# Designing a minibinder for Ferredoxin-1

A loop tyrosine marks this site on bacterial Ferredoxin-1, alongside a short, largely hydrophobic helix and a lysine. The binder is a 72-residue helical miniprotein.

Target sequence: MMSTCTQAPGVITPVIDRNRCDGKADCVDVCPYNVFELGILPPEQRAGLKLMAQVKGTLNGWKQSFTVHAEACQACGLCVATCPEKAIRLTRA

Starting binder: PPPDEIIAARLEALLRAKAGGSPAEDKIAEVLEFMSDRWLDILDRFIKRNPEYANSPIGRKLREVRRRRRSQ

Here is the predicted structure of the unmutated complex.
């Protein structure tokens, strides 16, 4: 069955910059389609961050926002506009 | 999902705000090419009501994206 819902070719999804994101809930709160959820950055992804991001992660418990329902994104731009750390961009999946 | 008018009002408010010390409009301009025509129509109406944005990054990018889509 061809998928005609949220995963058609050229699907637009948000991508989160792990060096900039510090686990603020603004994107979770603003997204009307529930694309985001707060979570804990897995240990294997921590060493690849820039030093300041590692310091912040250590201090705040490695909190980050995650795109748990990227397929529901409607590309409205709210998450991009609201993020105080400028951690979110849109891309073609 | 909320009606488009609610989403449009939220987007409009955020376009006037600053994120990380710079206008959020710069970030939205970067993603305009990914937005569907429904969101571009909303932004076009915003710029008509707020002409100071016509030559801003979002206004210039909006005209560029609209032009490209007309040629497709």
């Amino acid at each position: 069955m061809m998928s005609t819902c949220t995963q058609a070719p050229g699907v637009i999804t948000p991508v989160i910059d792990r060096n900039r994101c510090d686990g603020k809930a603004d994107c979770v709160d603003v997204c009307p389609y529930n694309v985001f959820e707060l979570g804990i950055l897995p240990p294997e992804q921590r060493a690849g961050l820039k030093l300041m991001a590692q310091v912040k992660g250590t201090l705040n418990g490695w909190k980050q926002s995650f795109t748990v329902h990227a397929e529901a994104c409607q590309a409205c731009g709210l998450c991009v506009a609201t993020c105080p750390e400028k951690a979110i961009r849109l891309t073609r999946a | 999902p909320p009606p488009d008018e609610i989403i449009a009002a939220r987007l409009e408010a955020l376009l006037r705000a600053k994120a990380g010390g710079s206008p959020a409009e710069d970030k939205i301009a970067e993603v305009l090419e990914f937005m569907s025509d429904r969101w571009l129509d909303i932004l076009d109406r915003f710029i008509k009501r707020n002409p100071e944005y016509a030559n801003s990054p979002i206004g210039r990018k909006l005209r560029e994206v609209r032009r490209r889509r007309r040629s497709q």

All structures and binding changes come from a model's assessment of each interface, not from measurement. Each mutant is compared with the parent, the best design so far, and its mutations carry forward only where stated. Residues belong to the binder unless labelled as the target's.

## Mutant 1

Q: What does Lys27→Met + Val31→Trp + Phe34→Val do?

A: Predicted affinity decreases sharply. No reliable pose emerges. In the parent, Val31 and Phe34 both lie against target Leu90, a fit that resizing them may spoil.

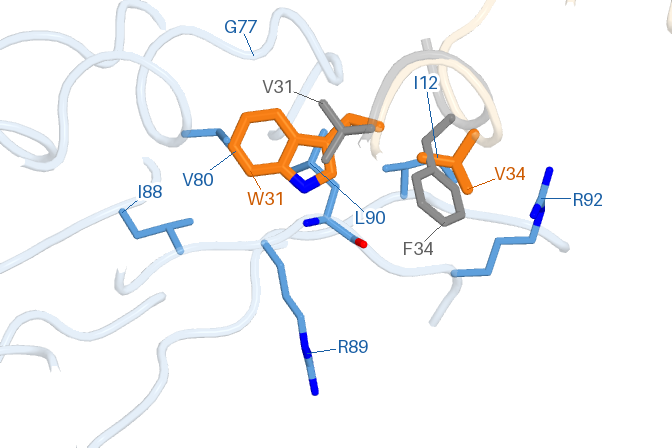
Val31→Trp + Phe34→Val overlaid on the parent's pose near target Ile12, Val80 and Leu90, with old side chains gray, new ones orange and target residues blue. Dashes in these pictures mark polar contacts in a single prediction; the text follows the consensus of the predictions, so the two can differ.

## Mutant 2

Q: How does Ile7→Val + Glu33→Asp fare?

A: It is predicted to bind more tightly and becomes the parent. The smaller Val7, in the first helix, trades target Pro32 for Cys76 while keeping target Tyr33 and Leu78. Asp33 gains a backbone hydrogen bond to target Arg92. Either mutation could be responsible.

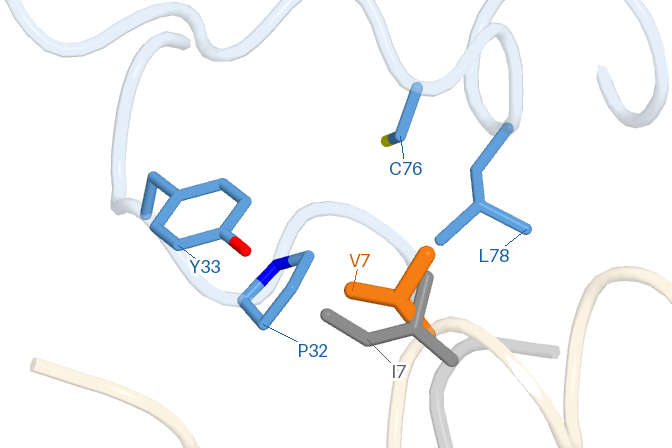
Ile7→Val among target Pro32, Tyr33, Cys76 and Leu78.

## Mutant 3

Q: What about Pro23→Glu + Lys27→Arg + Asp33→Glu, in the second helix?

A: Predicted affinity increases, and all three carry forward. Glu23 forms a salt bridge with target Lys86, which proline cannot. Arg27 retains lysine's packing, and its larger head group hydrogen-bonds to the target's Ile88 backbone. These gains plausibly outweigh losing Asp33's bond.

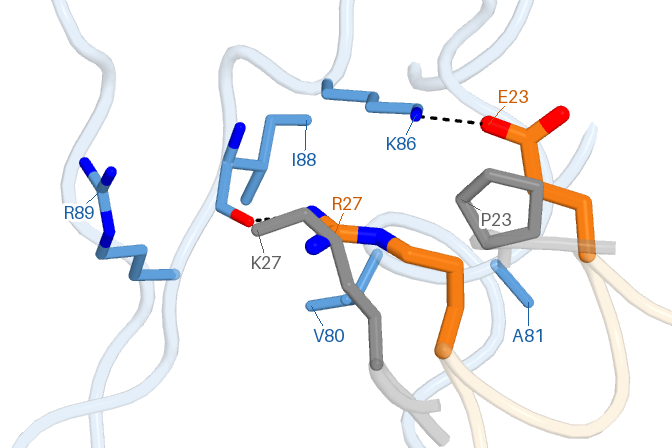
Lys27→Arg + Pro23→Glu near target Val80, Lys86 and Ile88.

## Mutant 4

Q: What follows from Ile6→Leu + Trp39→His + Arg45→Glu?

A: This mutant is expected to be a stronger binder and becomes the parent. His39, in the third helix, keeps tryptophan's packing but hydrogen-bonds to target Tyr33 instead of the target's Gln74 backbone, perhaps a better match. Leu6 still touches target Pro32, and position 45 makes no lasting contact.

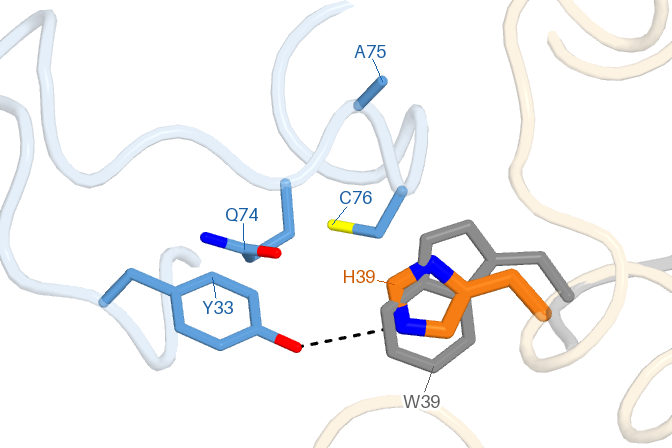
Trp39→His beside target Tyr33, Gln74 and Cys76.

## Mutant 5

Q: What happens with Pro3→Val + Arg10→Met + Arg27→Tyr?

A: Much weaker binding is predicted. The binder cannot be placed confidently, possibly because both replaced arginines anchor the parent to the target's backbone, at Val30 and Ile88.

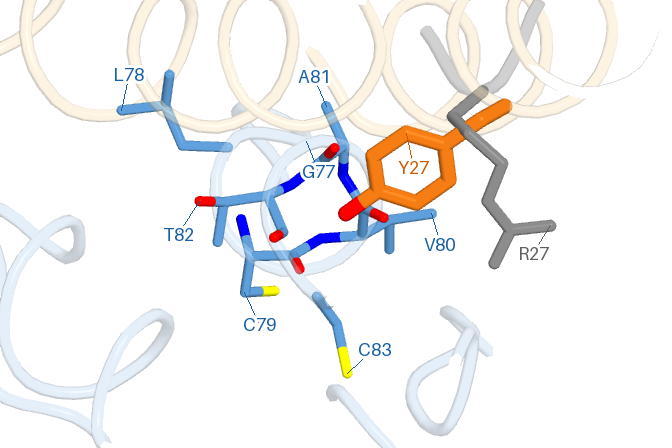
Arg27→Tyr overlaid on the parent's pose near target Val80 and Ala81.

## Mutant 6

Q: And Arg10→Asn + Glu23→Asn + His39→Ala?

A: Predicted affinity falls steeply, and the pose is uncertain. Neutral Asn23 cannot form the salt bridge, and Ala39 lacks the ring that bonds to target Tyr33, so lost polar pairing may contribute.

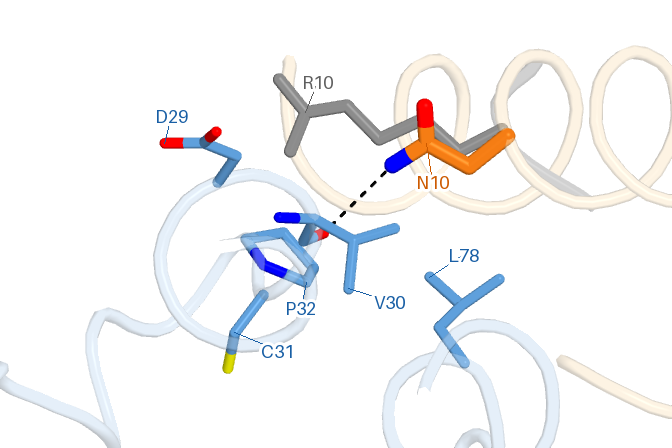
Arg10→Asn near target Val30 and Leu78.

## Mutant 7

Q: How does Leu6→Phe + Val7→Asn + Leu14→Thr compare?

A: It is expected to be a much weaker binder. Polar Asn7 leaves target Tyr33 and Cys76, Phe6 moves onto them, and Arg10 loses its hydrogen bond. The first helix appears to shift, although Thr14 gains contacts.

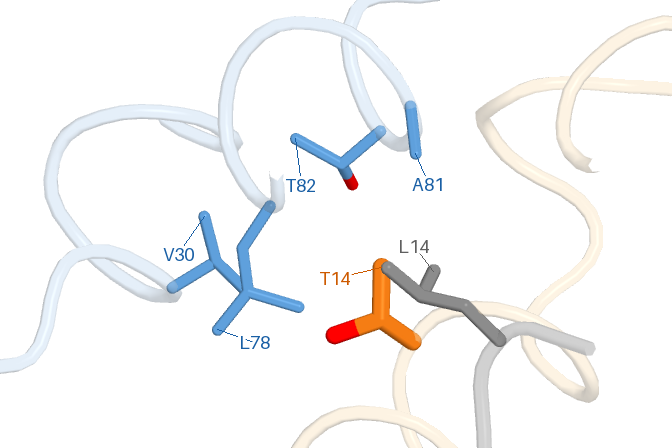
Leu14→Thr near target Val30, Leu78 and Thr82.

## Mutant 8

Q: What does Arg27→Gln + His39→Ile change?

A: Predicted affinity decreases greatly. The shorter Gln27 reaches only target Ala81, while Ile39 packs as histidine does but cannot bond to target Tyr33. Both positions lose a hydrogen bond, a likely cost.

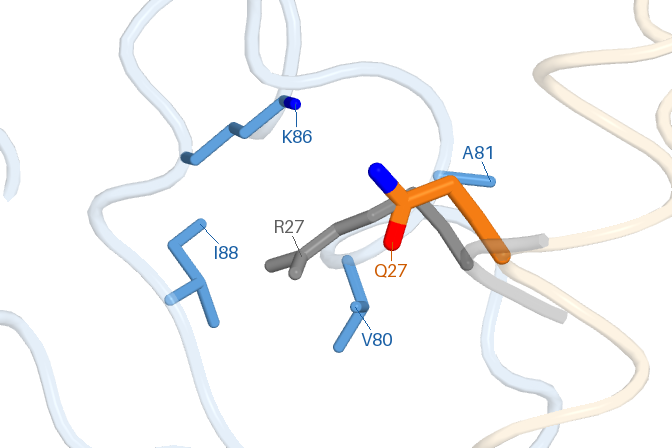
Arg27→Gln near target Ala81, Lys86 and Ile88.

## Mutant 9

Q: What comes of Leu11→Ile + Arg27→His + Glu33→Gln?

A: It is predicted to bind far more weakly. Ile11 still meets target Leu78, but His27 bonds to the target's backbone at Val80 instead of Ile88. Ile28, Val31 and Phe34 all shed contacts, suggesting a loosened second helix.

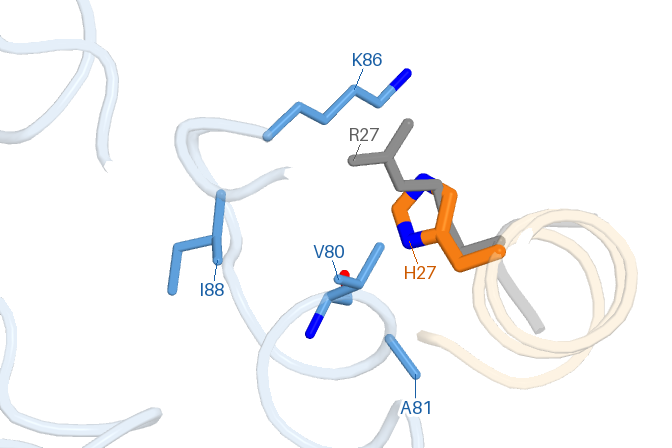
Arg27→His near target Val80 and Ile88.

## Mutant 10

Q: What is the effect of Pro3→Asp + Leu6→Arg?

A: Predicted affinity decreases. The new residues still touch target Tyr33 and Pro32, respectively, but charges may suit those rings poorly. Arg27 also switches its backbone bonding from target Ile88 to target Ala81 and Cys83.

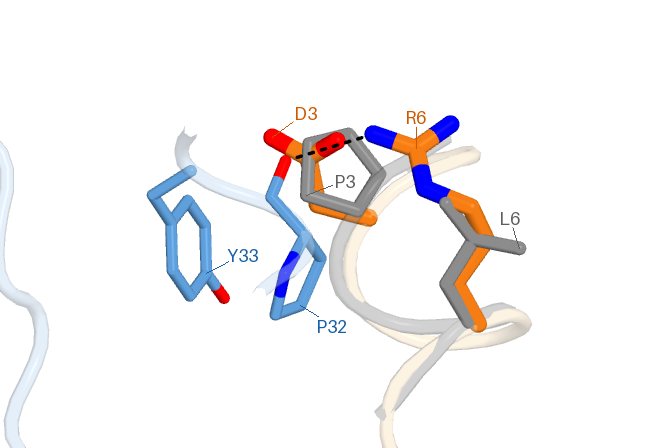
Pro3→Asp + Leu6→Arg beside target Pro32 and Tyr33.

## Mutant 11

Q: How about Val7→Leu + Leu11→Trp + Arg27→Met?

A: A far weaker binder is expected. Trp11 gains a hydrogen bond to the target's Cys76 backbone, but Leu7 moves to target Pro32 and Met27 retains only target Lys86. Added bulk may displace the first helix, and methionine cannot replace arginine's bond.

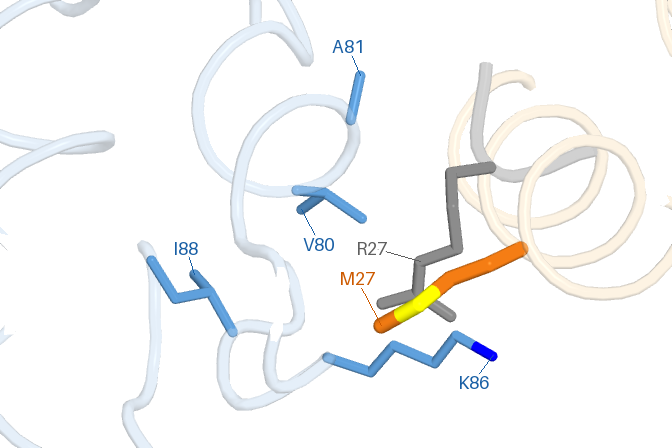
Arg27→Met near target Val80, Lys86 and Ile88.

## Mutant 12

Q: What does Pro3→Arg + Leu14→Tyr do?

A: Predicted affinity drops sharply. The new side chains bond to the target's backbone at Pro32 and Ala81, respectively, yet Arg27 loses target Ile88. Accommodating them may disturb the second helix.

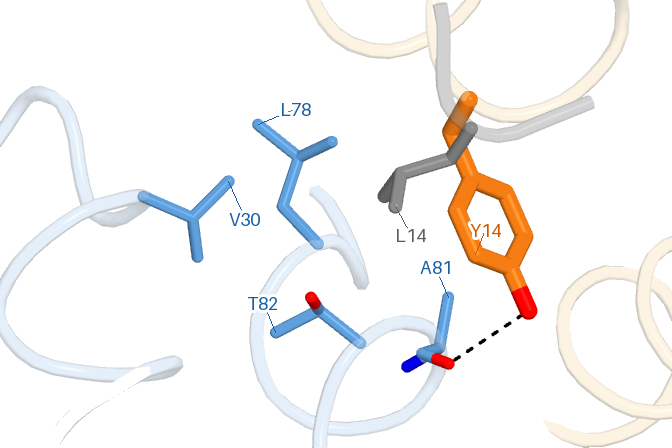
Leu14→Tyr near target Ala81 and Thr82.

## Mutant 13

Q: And Arg10→Val + Ile28→Val + Glu33→Arg?

A: It is predicted to bind much more weakly, with no dependable pose. Val10 cannot reproduce arginine's hydrogen bond, and Val28 may cover target Gly77 and Ala81 less well. The parent's Glu33 only grazes target Arg92.

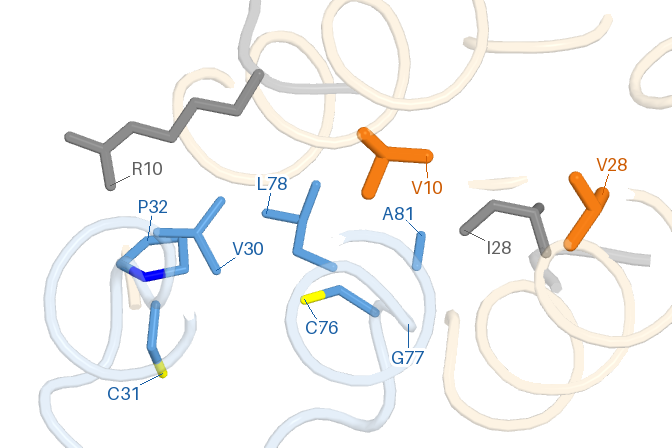
Arg10→Val + Ile28→Val overlaid on the parent's pose near target Val30, Leu78 and Ala81.

## Mutant 14

Q: How does Phe34→Val + Met35→Leu + His39→Gln fare?

A: Expected binding is far weaker, and the pose is unresolved. Removing Phe34's ring from target Ile12, Leu90 and Arg92 may contribute, as may losing His39's ring. The parent's loop residue Met35 makes only marginal contact.

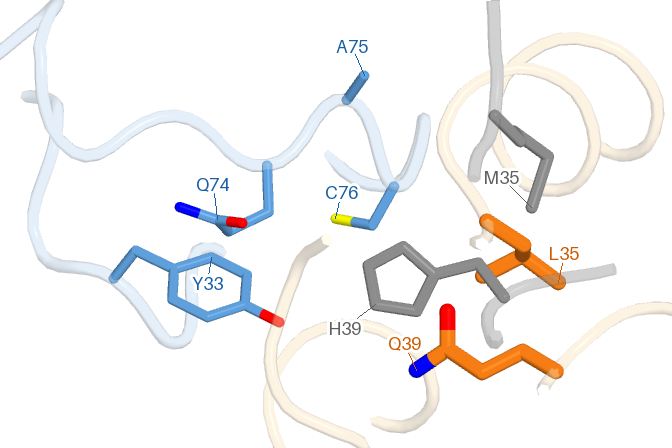
His39→Gln + Met35→Leu overlaid on the parent's pose near target Tyr33, Gln74 and Cys76.

## Mutant 15

Q: What happens with Leu6→Glu + Arg10→Asn + Val31→Ile?

A: Predicted affinity decreases greatly. Glu6 and Asn10 preserve their positions' contacts. The larger Ile31 reaches target Gly77 as Ile28 leaves it, and Arg27 loses target Ile88, which hints at crowding.

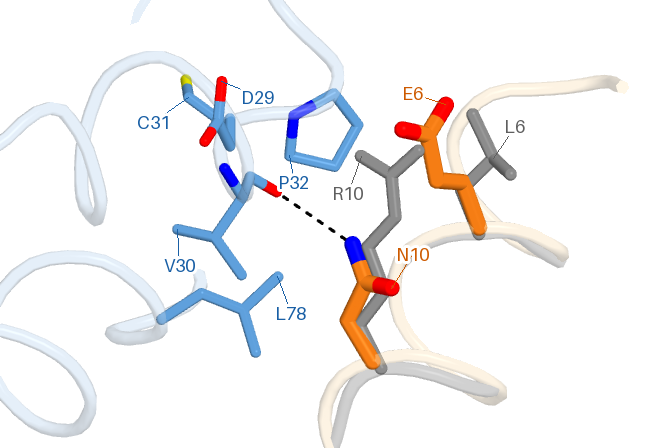
Arg10→Asn + Leu6→Glu near target Val30, Pro32 and Leu78.

## Mutant 16

Q: What about Leu6→Met + Phe34→Val + His39→Leu?

A: This is expected to be a much weaker binder. Met6 keeps target Pro32, but Val34 reaches only target Ile12, and Leu39 cannot bond to target Tyr33. Arg27's bond also disappears. Reduced packing and lost bonds probably both matter.

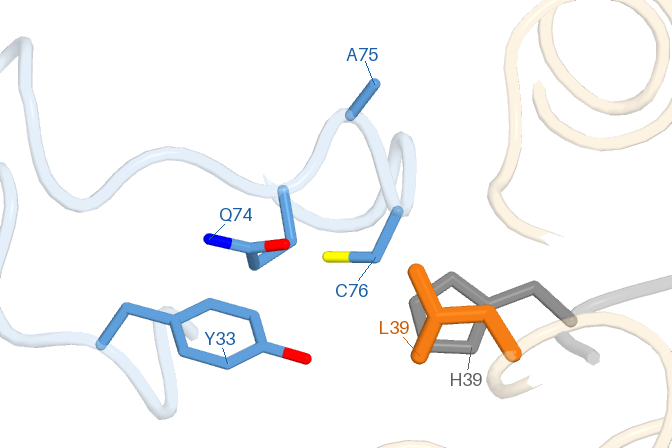
His39→Leu beside target Tyr33, Gln74 and Cys76.

## Mutant 17

Q: How does Leu6→Lys + Leu11→Tyr + Met35→Glu compare?

A: It is predicted to bind far more weakly. Tyr11 and Glu35 both engage target Cys76, while Val7 loses its hold there and Lys6 leaves the interface. Polar groups may be displacing useful hydrophobic packing.

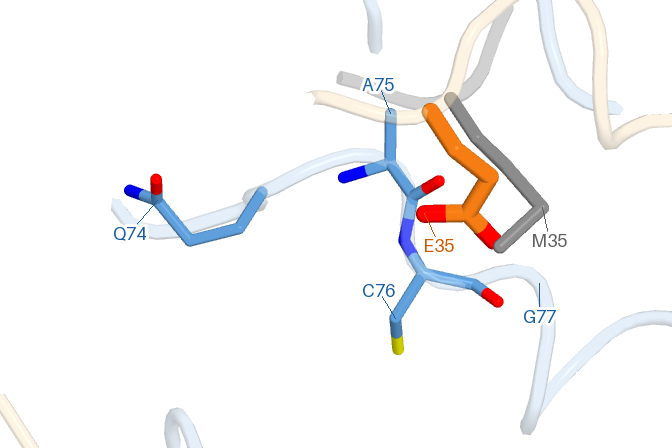
Met35→Glu near target Ala75 and Cys76.

## Mutant 18

Q: What follows from Arg10→Ala + Phe34→Tyr?

A: Predicted affinity falls steeply. Ala10 keeps target Leu78 but loses both packing and bonding at target Val30. Tyr34 preserves phenylalanine's contacts, making position 10 the likelier cause, though the added hydroxyl could contribute.

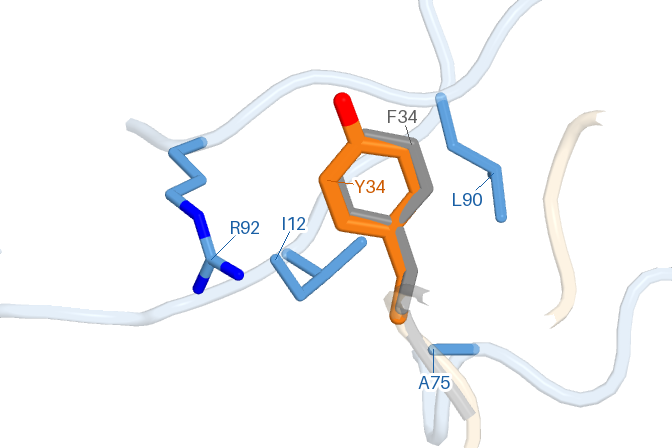
Phe34→Tyr among target Ile12, Leu90 and Arg92.

## What the target wants

The best design is mutant 4, predicted to bind far more tightly than the start, with a confidently modelled interface. It carries Ile6→Leu + Ile7→Val + Pro23→Glu + Lys27→Arg + Trp39→His + Arg45→Glu.

Final binder: PPPDELVAARLEALLRAKAGGSEAEDRIAEVLEFMSDRHLDILDEFIKRNPEYANSPIGRKLREVRRRRRSQ

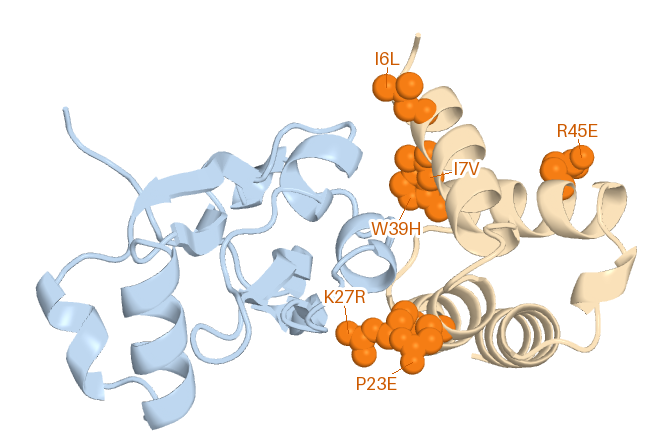
The final complex, with the target pale blue, the binder pale orange and side chains differing from the start as orange spheres.

Because every mutant combines mutations, individual preferences are inferences. The predictions favor modest hydrophobic side chains on the first helix: Pro3, Leu6, Val7, Leu11 and Leu14 cover target Pro32, Tyr33, Cys76, Leu78 and Thr82. On the second helix, they favor aliphatic Ile28 and Val31 around target Val80 and Ala81, and aromatic Phe34 against target Ile12 and Leu90.

Around this packing, they favor polar anchors: Arg10 and Arg27 reaching the target's backbone at Val30 and Ile88, acidic Glu23 pairing with target Lys86, and His39 bonding to target Tyr33. They disfavor combinations that replace either arginine, shrink Phe34, make position 39 nonpolar, or add bulk or charge to the first helix's contact face, even when new hydrogen bonds appear.